Ranking minibinder variants against a fluoroquinolone export protein

The target is the fluoroquinolones export ATP-binding protein from Bacillota.

Target sequence: MLEHAGIIIEEPGYIRSLSGYRNLEYLYRITHKKDPAAIHSIMLKVGLDPQSRKKVCHYSLGMRQRLAIAQATMENQAILILDEPMNGLDKDGVAEMRKFFLEQKGMGKLILLASHNKDDIELLCDEVYEMDHGMLQKVTGD

Starting minibinder: QPPPPLDLGVDRGRLPQYTFDEIAAILEEGIERILNRHARGRRAAPETRPSEVSFNFLPPEAPAGSNVTREVTFEIEASADADGNEVFRVRRIR

Co-folded model of the target and the binder:
């Protein structure tokens, strides 16, 4: 079921010895024909260099998060399931990815978002529940 | 300083390639996986009550331009596994 959604919940089992581009290509090819342009485009949109030979095992936390965002969106998935998608990004990276996700929302995609950051929730979500001690309660905007 | 509470939110999307039941199933599984990821290693609290969580979105079968929404409701229950660790179960009830 979730195979048709763009997912950031657990980090994907990346092949640590491969570059970001090769990891995305591997995952993309599970359901799609080869499309270097699609992978190139999404890597640029998330601020990664698609021509870099740097291995994922050497990625910073922020680079790994950008790779996860690229993986979750590279197939133009209509449903996005995002758990703490901004985690690991610096201030500039958060601003960039907020713009990116606002574009996804503007395309009519369904976004399920979990976050400790109320600014991200307010920016992206229409209906919000707060979890406290294992119970969820609706947050009303009055 | 304690961390901010975790918020769970949904935007309202329109997904003509999915049935309403398919969207509900995707959300059900997604919510359960998220909650259990955040529960990892936590001890179950004694005697929590189930929560009900409802989201509204445009039904995929609605005509273009319709603004009539349809609601899905999930029951979310915190319980303990065999080792006493917190686990969540999420199921659609409407």
């Amino acid at each position: 079921m979730l195979e048709h959604a763009g997912i950031i919940i657990e980090e994907p089992g990346y092949i640590r010895s491969l570059s970001g581009y090769r990891n995305l290509e591997y995952l993309y090819r599970i359901t799609h024909k080869k499309d270097p342009a699609a992978i190139h485009s999404i890597m640029l949109k998330v601020g990664l260099d698609p021509q870099s030979r740097k291995k994922v095992c050497h990625y910073s936390l922020g680079m790994r998060q950008r790779l996860a965002i690229a993986q979750a969106t590279m197939e133009n998935q209509a449903i996005l399931i995002l758990d703490e998608p901004m985690n690991g990004l610096d201030k500039d990276g958060v601003a960039e990815m907020r713009k990116f996700f606002l574009e996804q929302k503007g395309m009519g995609k369904l976004i399920l978002l979990a976050s400790h950051n109320k600014d991200d929730i307010e920016l992206l979500c229409d209906e919000v529940y707060e979890m406290d001690h294992g119970m969820l309660q609706k947050v009303t905007g009055d | 300083q304690p961390p901010p509470p975790l918020d769970l939110g949904v935007d309202r999307g329109r997904l003509p390639q999915y049935t309403f039941d398919e969207i509900a199933a995707i959300l059900e599984e997604g919510i359960e996986r998220i909650l259990n990821r955040h529960a990892r290693g936590r001890r179950a609290a004694p005697e929590t009550r189930p929560s009900e969580v409802s989201f509204n979105f445009l039904p995929p079968e609605a005509p273009a331009g319709s603004n009539v929404t349809r609601e899905v409701t999930f029951e979310i229950e915190a319980s303990a596994d065999a080792d006493g660790n917190e686990v969540f179960r999420v199921r659609r009830i409407r």

All structures and binding outcomes described here are computed predictions, not measurements.

Round 1. Q: Is the N56A variant an improvement over the reference, the best design so far, which at present is the starting binder? A: No, it is predicted to be on par. Alanine gives up the side-chain hydrogen bond and packing with target E127 but keeps the backbone hydrogen bond, so the amide on this strand appears dispensable. A replacement is carried forward only if it beats the reference.

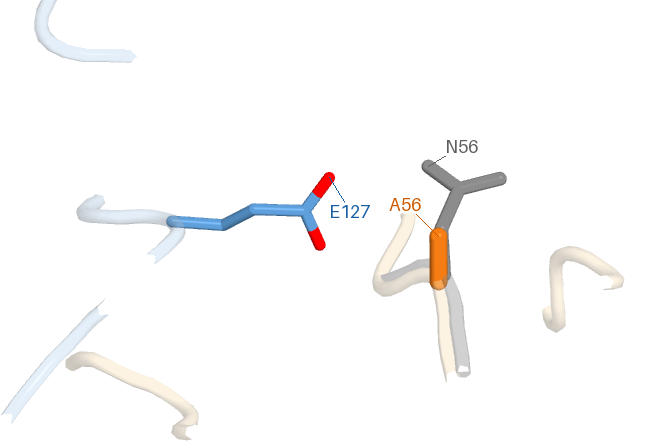
N56A beside target E127, with the old side chain in gray, the new one in orange and the target in blue. In every panel, a dashed line is a polar contact in that particular model; a bond that most other predictions lack is treated as absent in the text.

Round 2. Q: Say we engineer P5T/R12E/V53T into the binder. Gain, loss, or no real change in binding? A: A predicted loss. Binder position 5 leaves target E130, position 12 loses target D126 and its salt bridge to E127, and position 53 keeps target L136 but loses Y129. Turning a positive charge negative beside acidic residues is a plausible cause, though the combination cannot single it out.

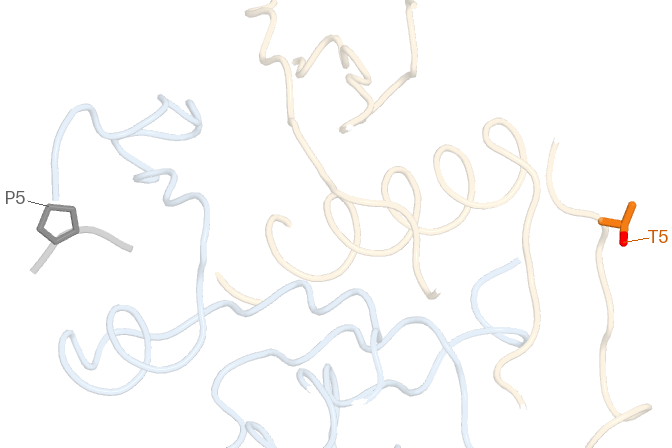
P5T, with the old binder laid onto the new pose and no target residue near enough to draw.

Round 3. Q: How would you describe the impact of F88Y on binding? A: Negligible, the prediction suggests. Either ring, on the binder's fourth strand, rests against target M131 and G134. The added hydroxyl finds no target partner and seems simply to be tolerated.

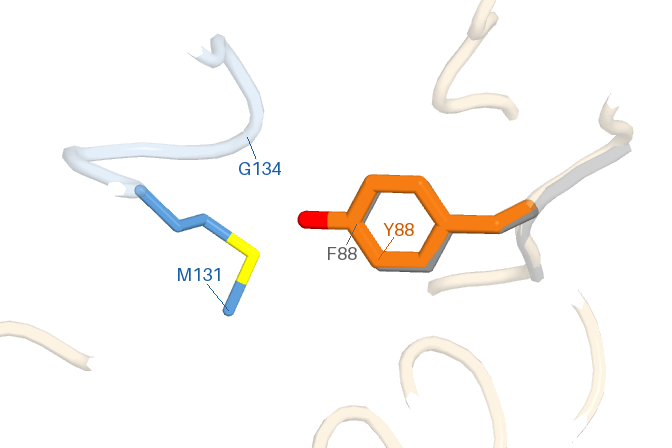
F88Y beside target M131 and G134.

Round 4. Q: How does predicted affinity change with L15W? A: Predicted affinity falls sharply. The binder's loop leucine lies against target A78, I79 and L110. Tryptophan gains a hydrogen bond to the target's G108 backbone but loses I79, and binder P5 and L6 also shed contacts. The large indole probably fits this nonpolar patch poorly.

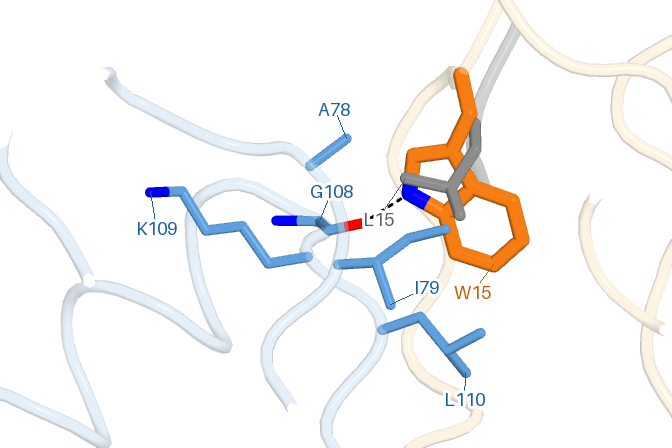
L15W among target A78, I79, G108, K109 and L110.

Round 5. Q: How should the I34F variant rank against the reference? A: Far below it in predicted binding. From the binder's helix, isoleucine meets target I9, D83, L112 and A114, and phenylalanine also reaches I81, L82 and L113. However, binder L8 loses target A114 and binder V10 loses target L112. The ring may crowd the binder's first strand: touching more residues need not mean fitting better.

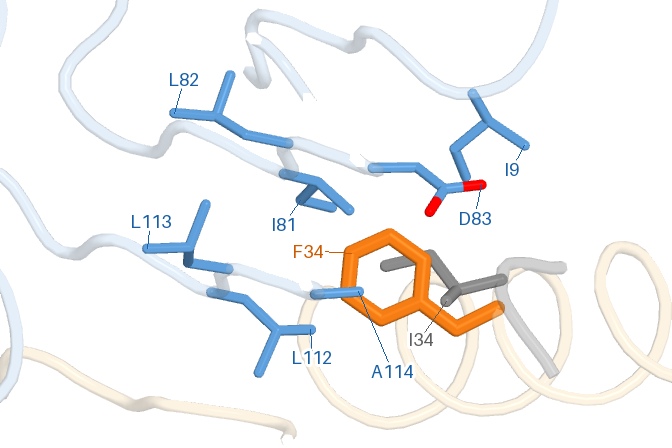
I34F among target I9, I81, L82, D83, L112, L113 and A114.

Round 6. Q: Could you say whether the binder attaches better after F55N? A: No, it is predicted to attach far less well. Phenylalanine on the second strand lies against target E127 and Y129, while asparagine retains only E127. The pose shifts, and binder L6 leaves target A114 and S115. A small polar group apparently cannot stand in for a ring that steadies the binder against target Y129.

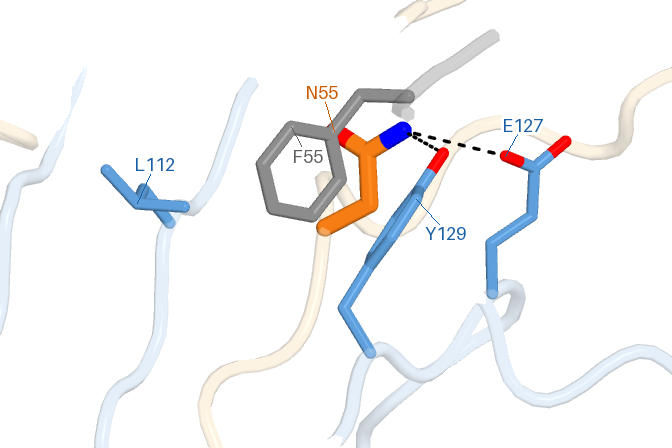
F55N near target L112, E127 and Y129, with the old binder laid onto the new pose.

Round 7. Q: Is the L6K variant an improvement over the reference? A: No, its computed binding is on par. This loop position loses its packing against target A114, S115, H116 and M131, but keeps its backbone hydrogen bond to M131 and adds one to S115. Backbone pairing and new contacts from binder P3 and P5 may make up the difference.

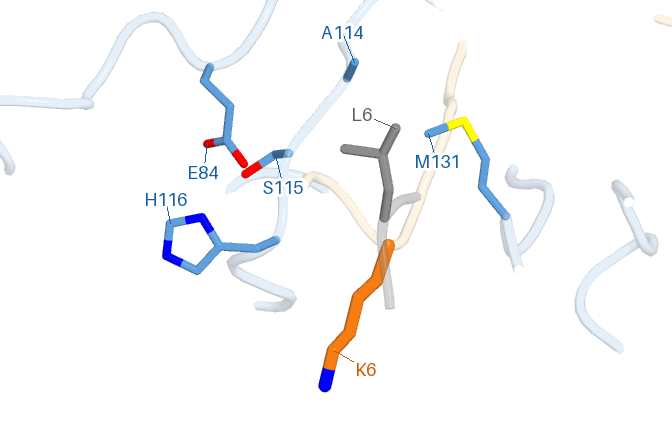
L6K near target E84, A114, S115, H116 and M131.

Round 8. Q: Say we engineer D11A into the binder. Gain, loss, or no real change? A: A predicted gain, and this variant becomes the reference. Alanine on the first strand keeps the contacts with target K105 and I111 and the backbone pairing with I111. It loses target L110 and the aspartate's own hydrogen bond to I111. Perhaps the carboxylate costs more than it returns, being partly shielded from water and near the target's acidic D126.

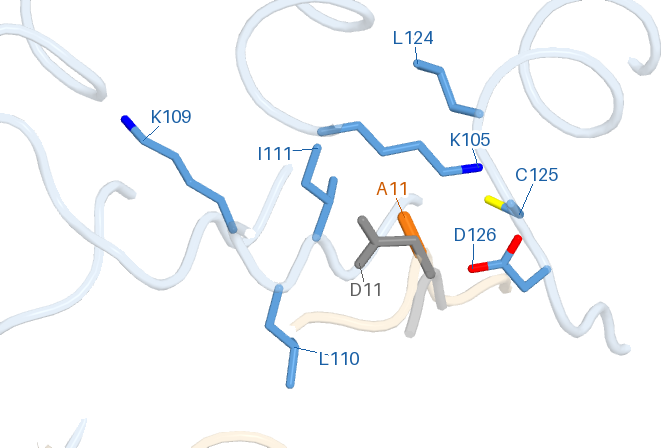
D11A among target residues including K105, L110, I111 and D126.

Round 9. Q: How would you describe the impact of D7F on binding? A: Most likely negligible, as modelled. On the first strand, aspartate forms a salt bridge with target K118 but sits near the like-charged E130. Phenylalanine keeps target I121 and V128 and spreads across H116, K118, E130 and V139. Broader packing and relief from repulsion may roughly offset the lost bridge.

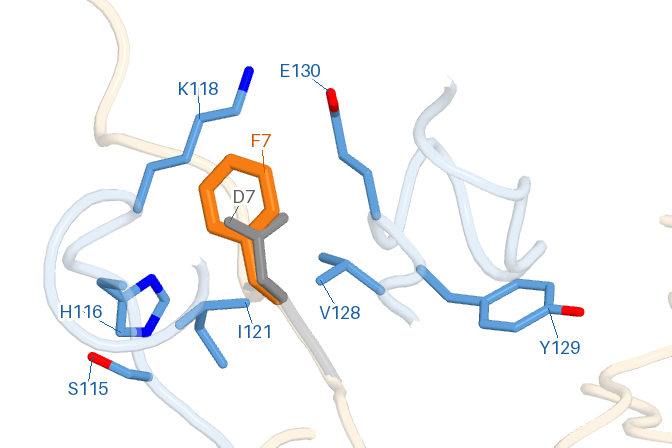
D7F near target residues including K118, I121, V128 and E130.

Round 10. Q: What happens to predicted affinity with E29G? A: Predicted affinity holds steady. The helix glutamate leans on target L2 and hydrogen-bonds to its backbone. Glycine only grazes that residue, and binder R33 loses it too, suggesting that this contact near the target's N-terminus contributes little.

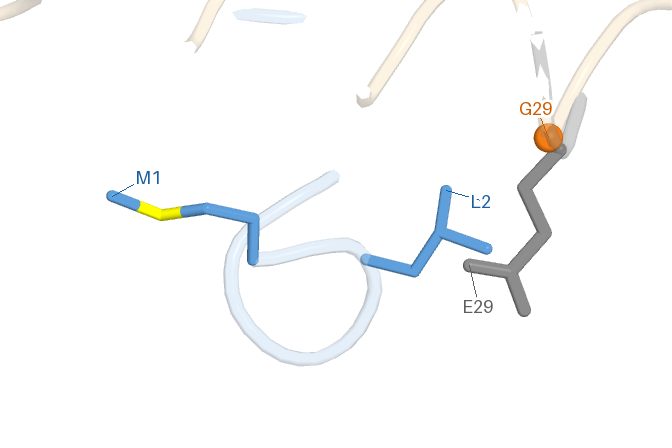
E29G beside target M1 and L2.

Round 11. Q: How should D7F/L15V/P50R rank against the reference? A: Above it in predicted binding, so these replacements join D11A in the new reference. Binder F7 again covers the patch around target I121 and V128. Binder V15 keeps target A78 and I79 but loses L110, and binder R50 just brushes target M135. Elsewhere, binder L8 gains target L136 and binder S51 gains target M135. Since D7F alone is neutral, the gain seems to need at least one of its companions, but neither is isolated.

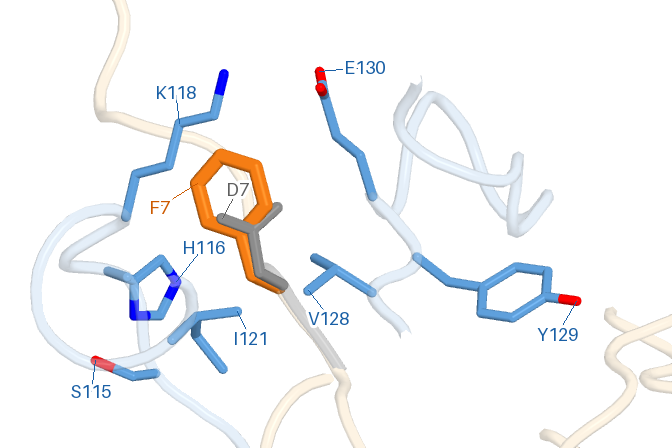
D7F in the combined variant, near target residues including H116, K118, I121, V128 and E130.

Round 12. Q: Could you say whether the binder attaches better after P5S? A: No, it is expected to attach about as before. Serine keeps the contact with target E130 and adds a hydrogen bond to it, while binder F7 loses target H116. A hydrogen bond from a terminal loop competes with water and may bring little net benefit.

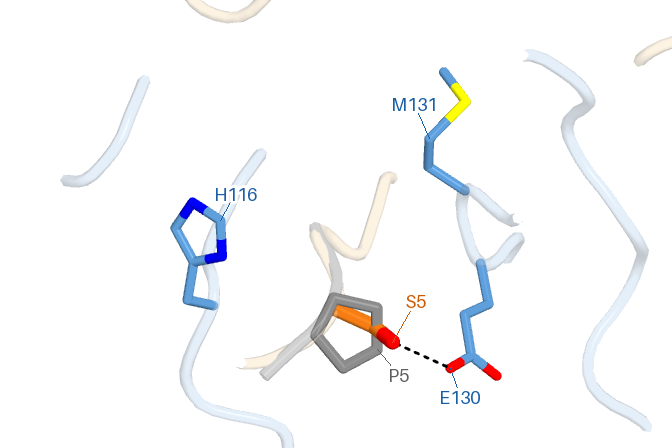
P5S near target H116, E130 and M131.

Round 13. Q: Is the I76V variant an improvement over the reference? A: No, the prediction puts it on par. Valine is one carbon smaller but still reaches target L136 from the third strand. Both residues are branched, nonpolar and well suited to strands, which probably makes them interchangeable here.

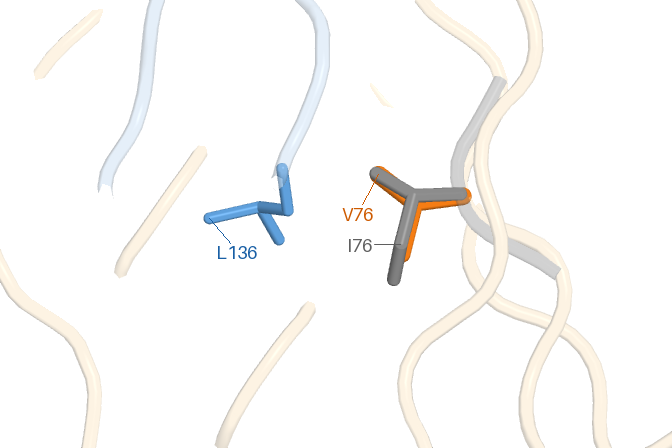
I76V beside target L136.

Round 14. Q: Say we introduce G13F/R33L/L35M. Gain, loss, or no real change in binding? A: A loss, by the prediction. In the loop, binder F13 settles against target G108, but binder R14 loses its backbone hydrogen bond to that residue. On the helix, binder L33 keeps target L2 and I9, while position 35 trades target M131 for L136. The loop may need glycine's flexibility, though any of the replacements could be responsible.

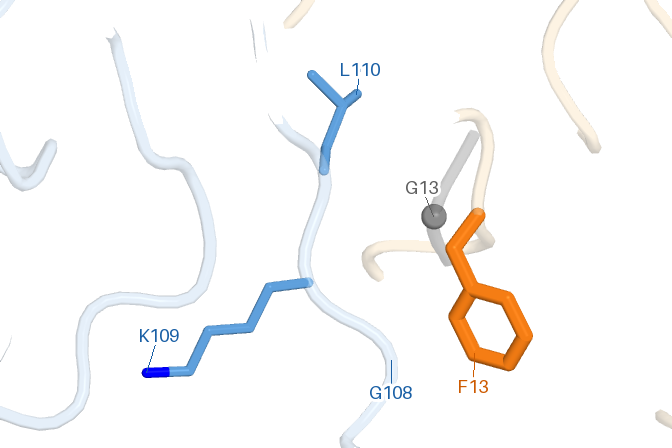
G13F near target G108, K109 and L110.

Round 15. Q: How would you describe the impact of R12I on binding? A: Probably negligible, as computed. Isoleucine keeps the backbone hydrogen bond and packing with target D126 but loses the salt bridge to E127. That bridge therefore looks dispensable, and the loss in round 2 more likely reflects the added negative charge, the lost hold on target D126 or the accompanying replacements.

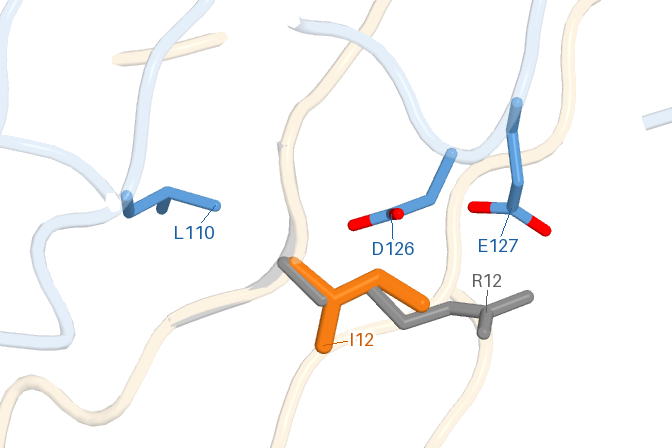
R12I near target L110, D126 and E127.

Round 16. Q: How does predicted affinity respond to P4S/L8F/A11D? A: Predicted affinity falls. Binder S4 swaps packing against target H116 for a backbone hydrogen bond, and binder F8, V10 and I34 all lose target L112. The restored binder D11 forms a salt bridge with target K105 but lies near the like-charged D126. Undoing D11A probably contributes, given round 8, and the bulkier F8 may too, but their shares cannot be separated.

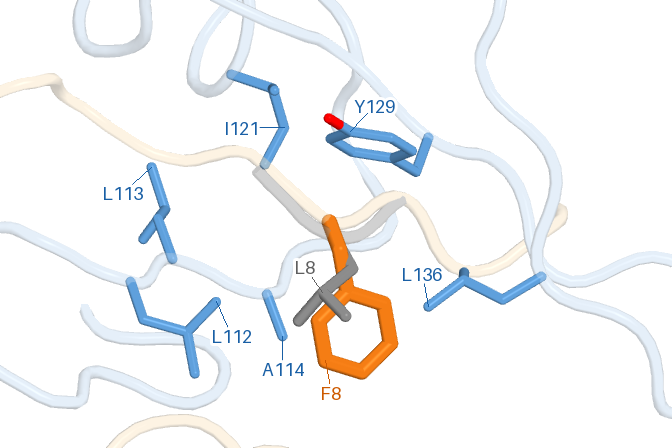
L8F among target L112, L113, A114, I121, Y129 and L136.

Round 17. Q: How should the F57L variant rank against the reference? A: Above it in modelled binding, making this the new reference. Phenylalanine on the second strand rests against target L110, which leucine hardly reaches. Binder F7 also loses target H116, and binder V10 loses target L112. The contacts do not explain this improvement.

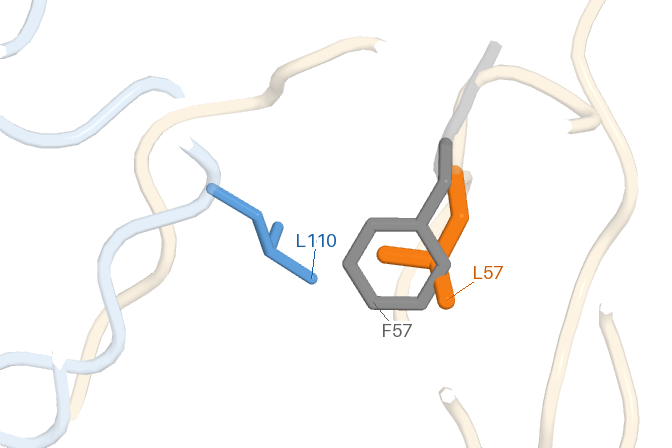
F57L beside target L110.

Round 18. Q: Could you say whether the binder attaches better after G9A? A: No, predicted attachment is about as before. Alanine keeps the first strand's backbone hydrogen bond to target L113, and its methyl group meets target I121, C125 and V128. Binder L8 meanwhile loses target A114, so there seems to be room for a methyl but no net reward.

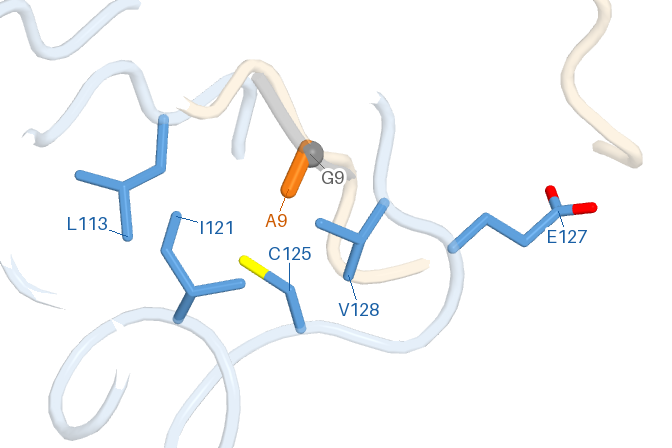
G9A among target L113, I121, C125, E127 and V128.

The best design overall is the round 17 variant, which carries D7F/D11A/L15V/P50R/F57L. It ranks far above the start in predicted binding, and its interface is modelled with confidence.

Final sequence: QPPPPLFLGVARGRVPQYTFDEIAAILEEGIERILNRHARGRRAAPETRRSEVSFNLLPPEAPAGSNVTREVTFEIEASADADGNEVFRVRRIR

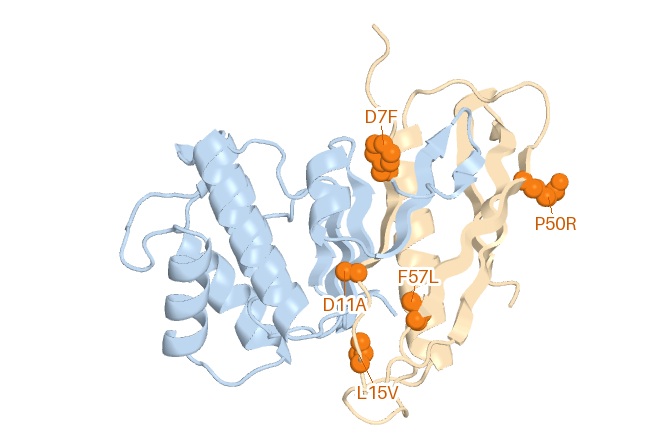
The whole final complex, with the target in pale blue, the binder in pale orange and the side chains that differ from the start as orange spheres.

The predictions favor a binder whose residues 6 to 12 hydrogen-bond through their backbone to target I111, L113 and S115 on one side and D126, E127, Y129 and M131 on the other. Along this stretch they prefer alanine to aspartate at binder position 11, and accept glycine or alanine at 9 and aspartate or phenylalanine at 7. Around it they favor nonpolar side chains of fitting size: leucine or valine at 15 against target I79, isoleucine at 34 against target I9, L112 and A114, phenylalanine at 55 against target Y129, and leucine over phenylalanine at 57.

The single replacements tried at binder positions 5, 6, 12, 29, 56, 76 and 88 make little predicted difference. The clearest things to avoid are tryptophan at 15, phenylalanine at 34 and asparagine at 55. Glutamate at 12 and phenylalanine at 8 or 13 also deserve caution, though the evidence against them comes only from combined replacements.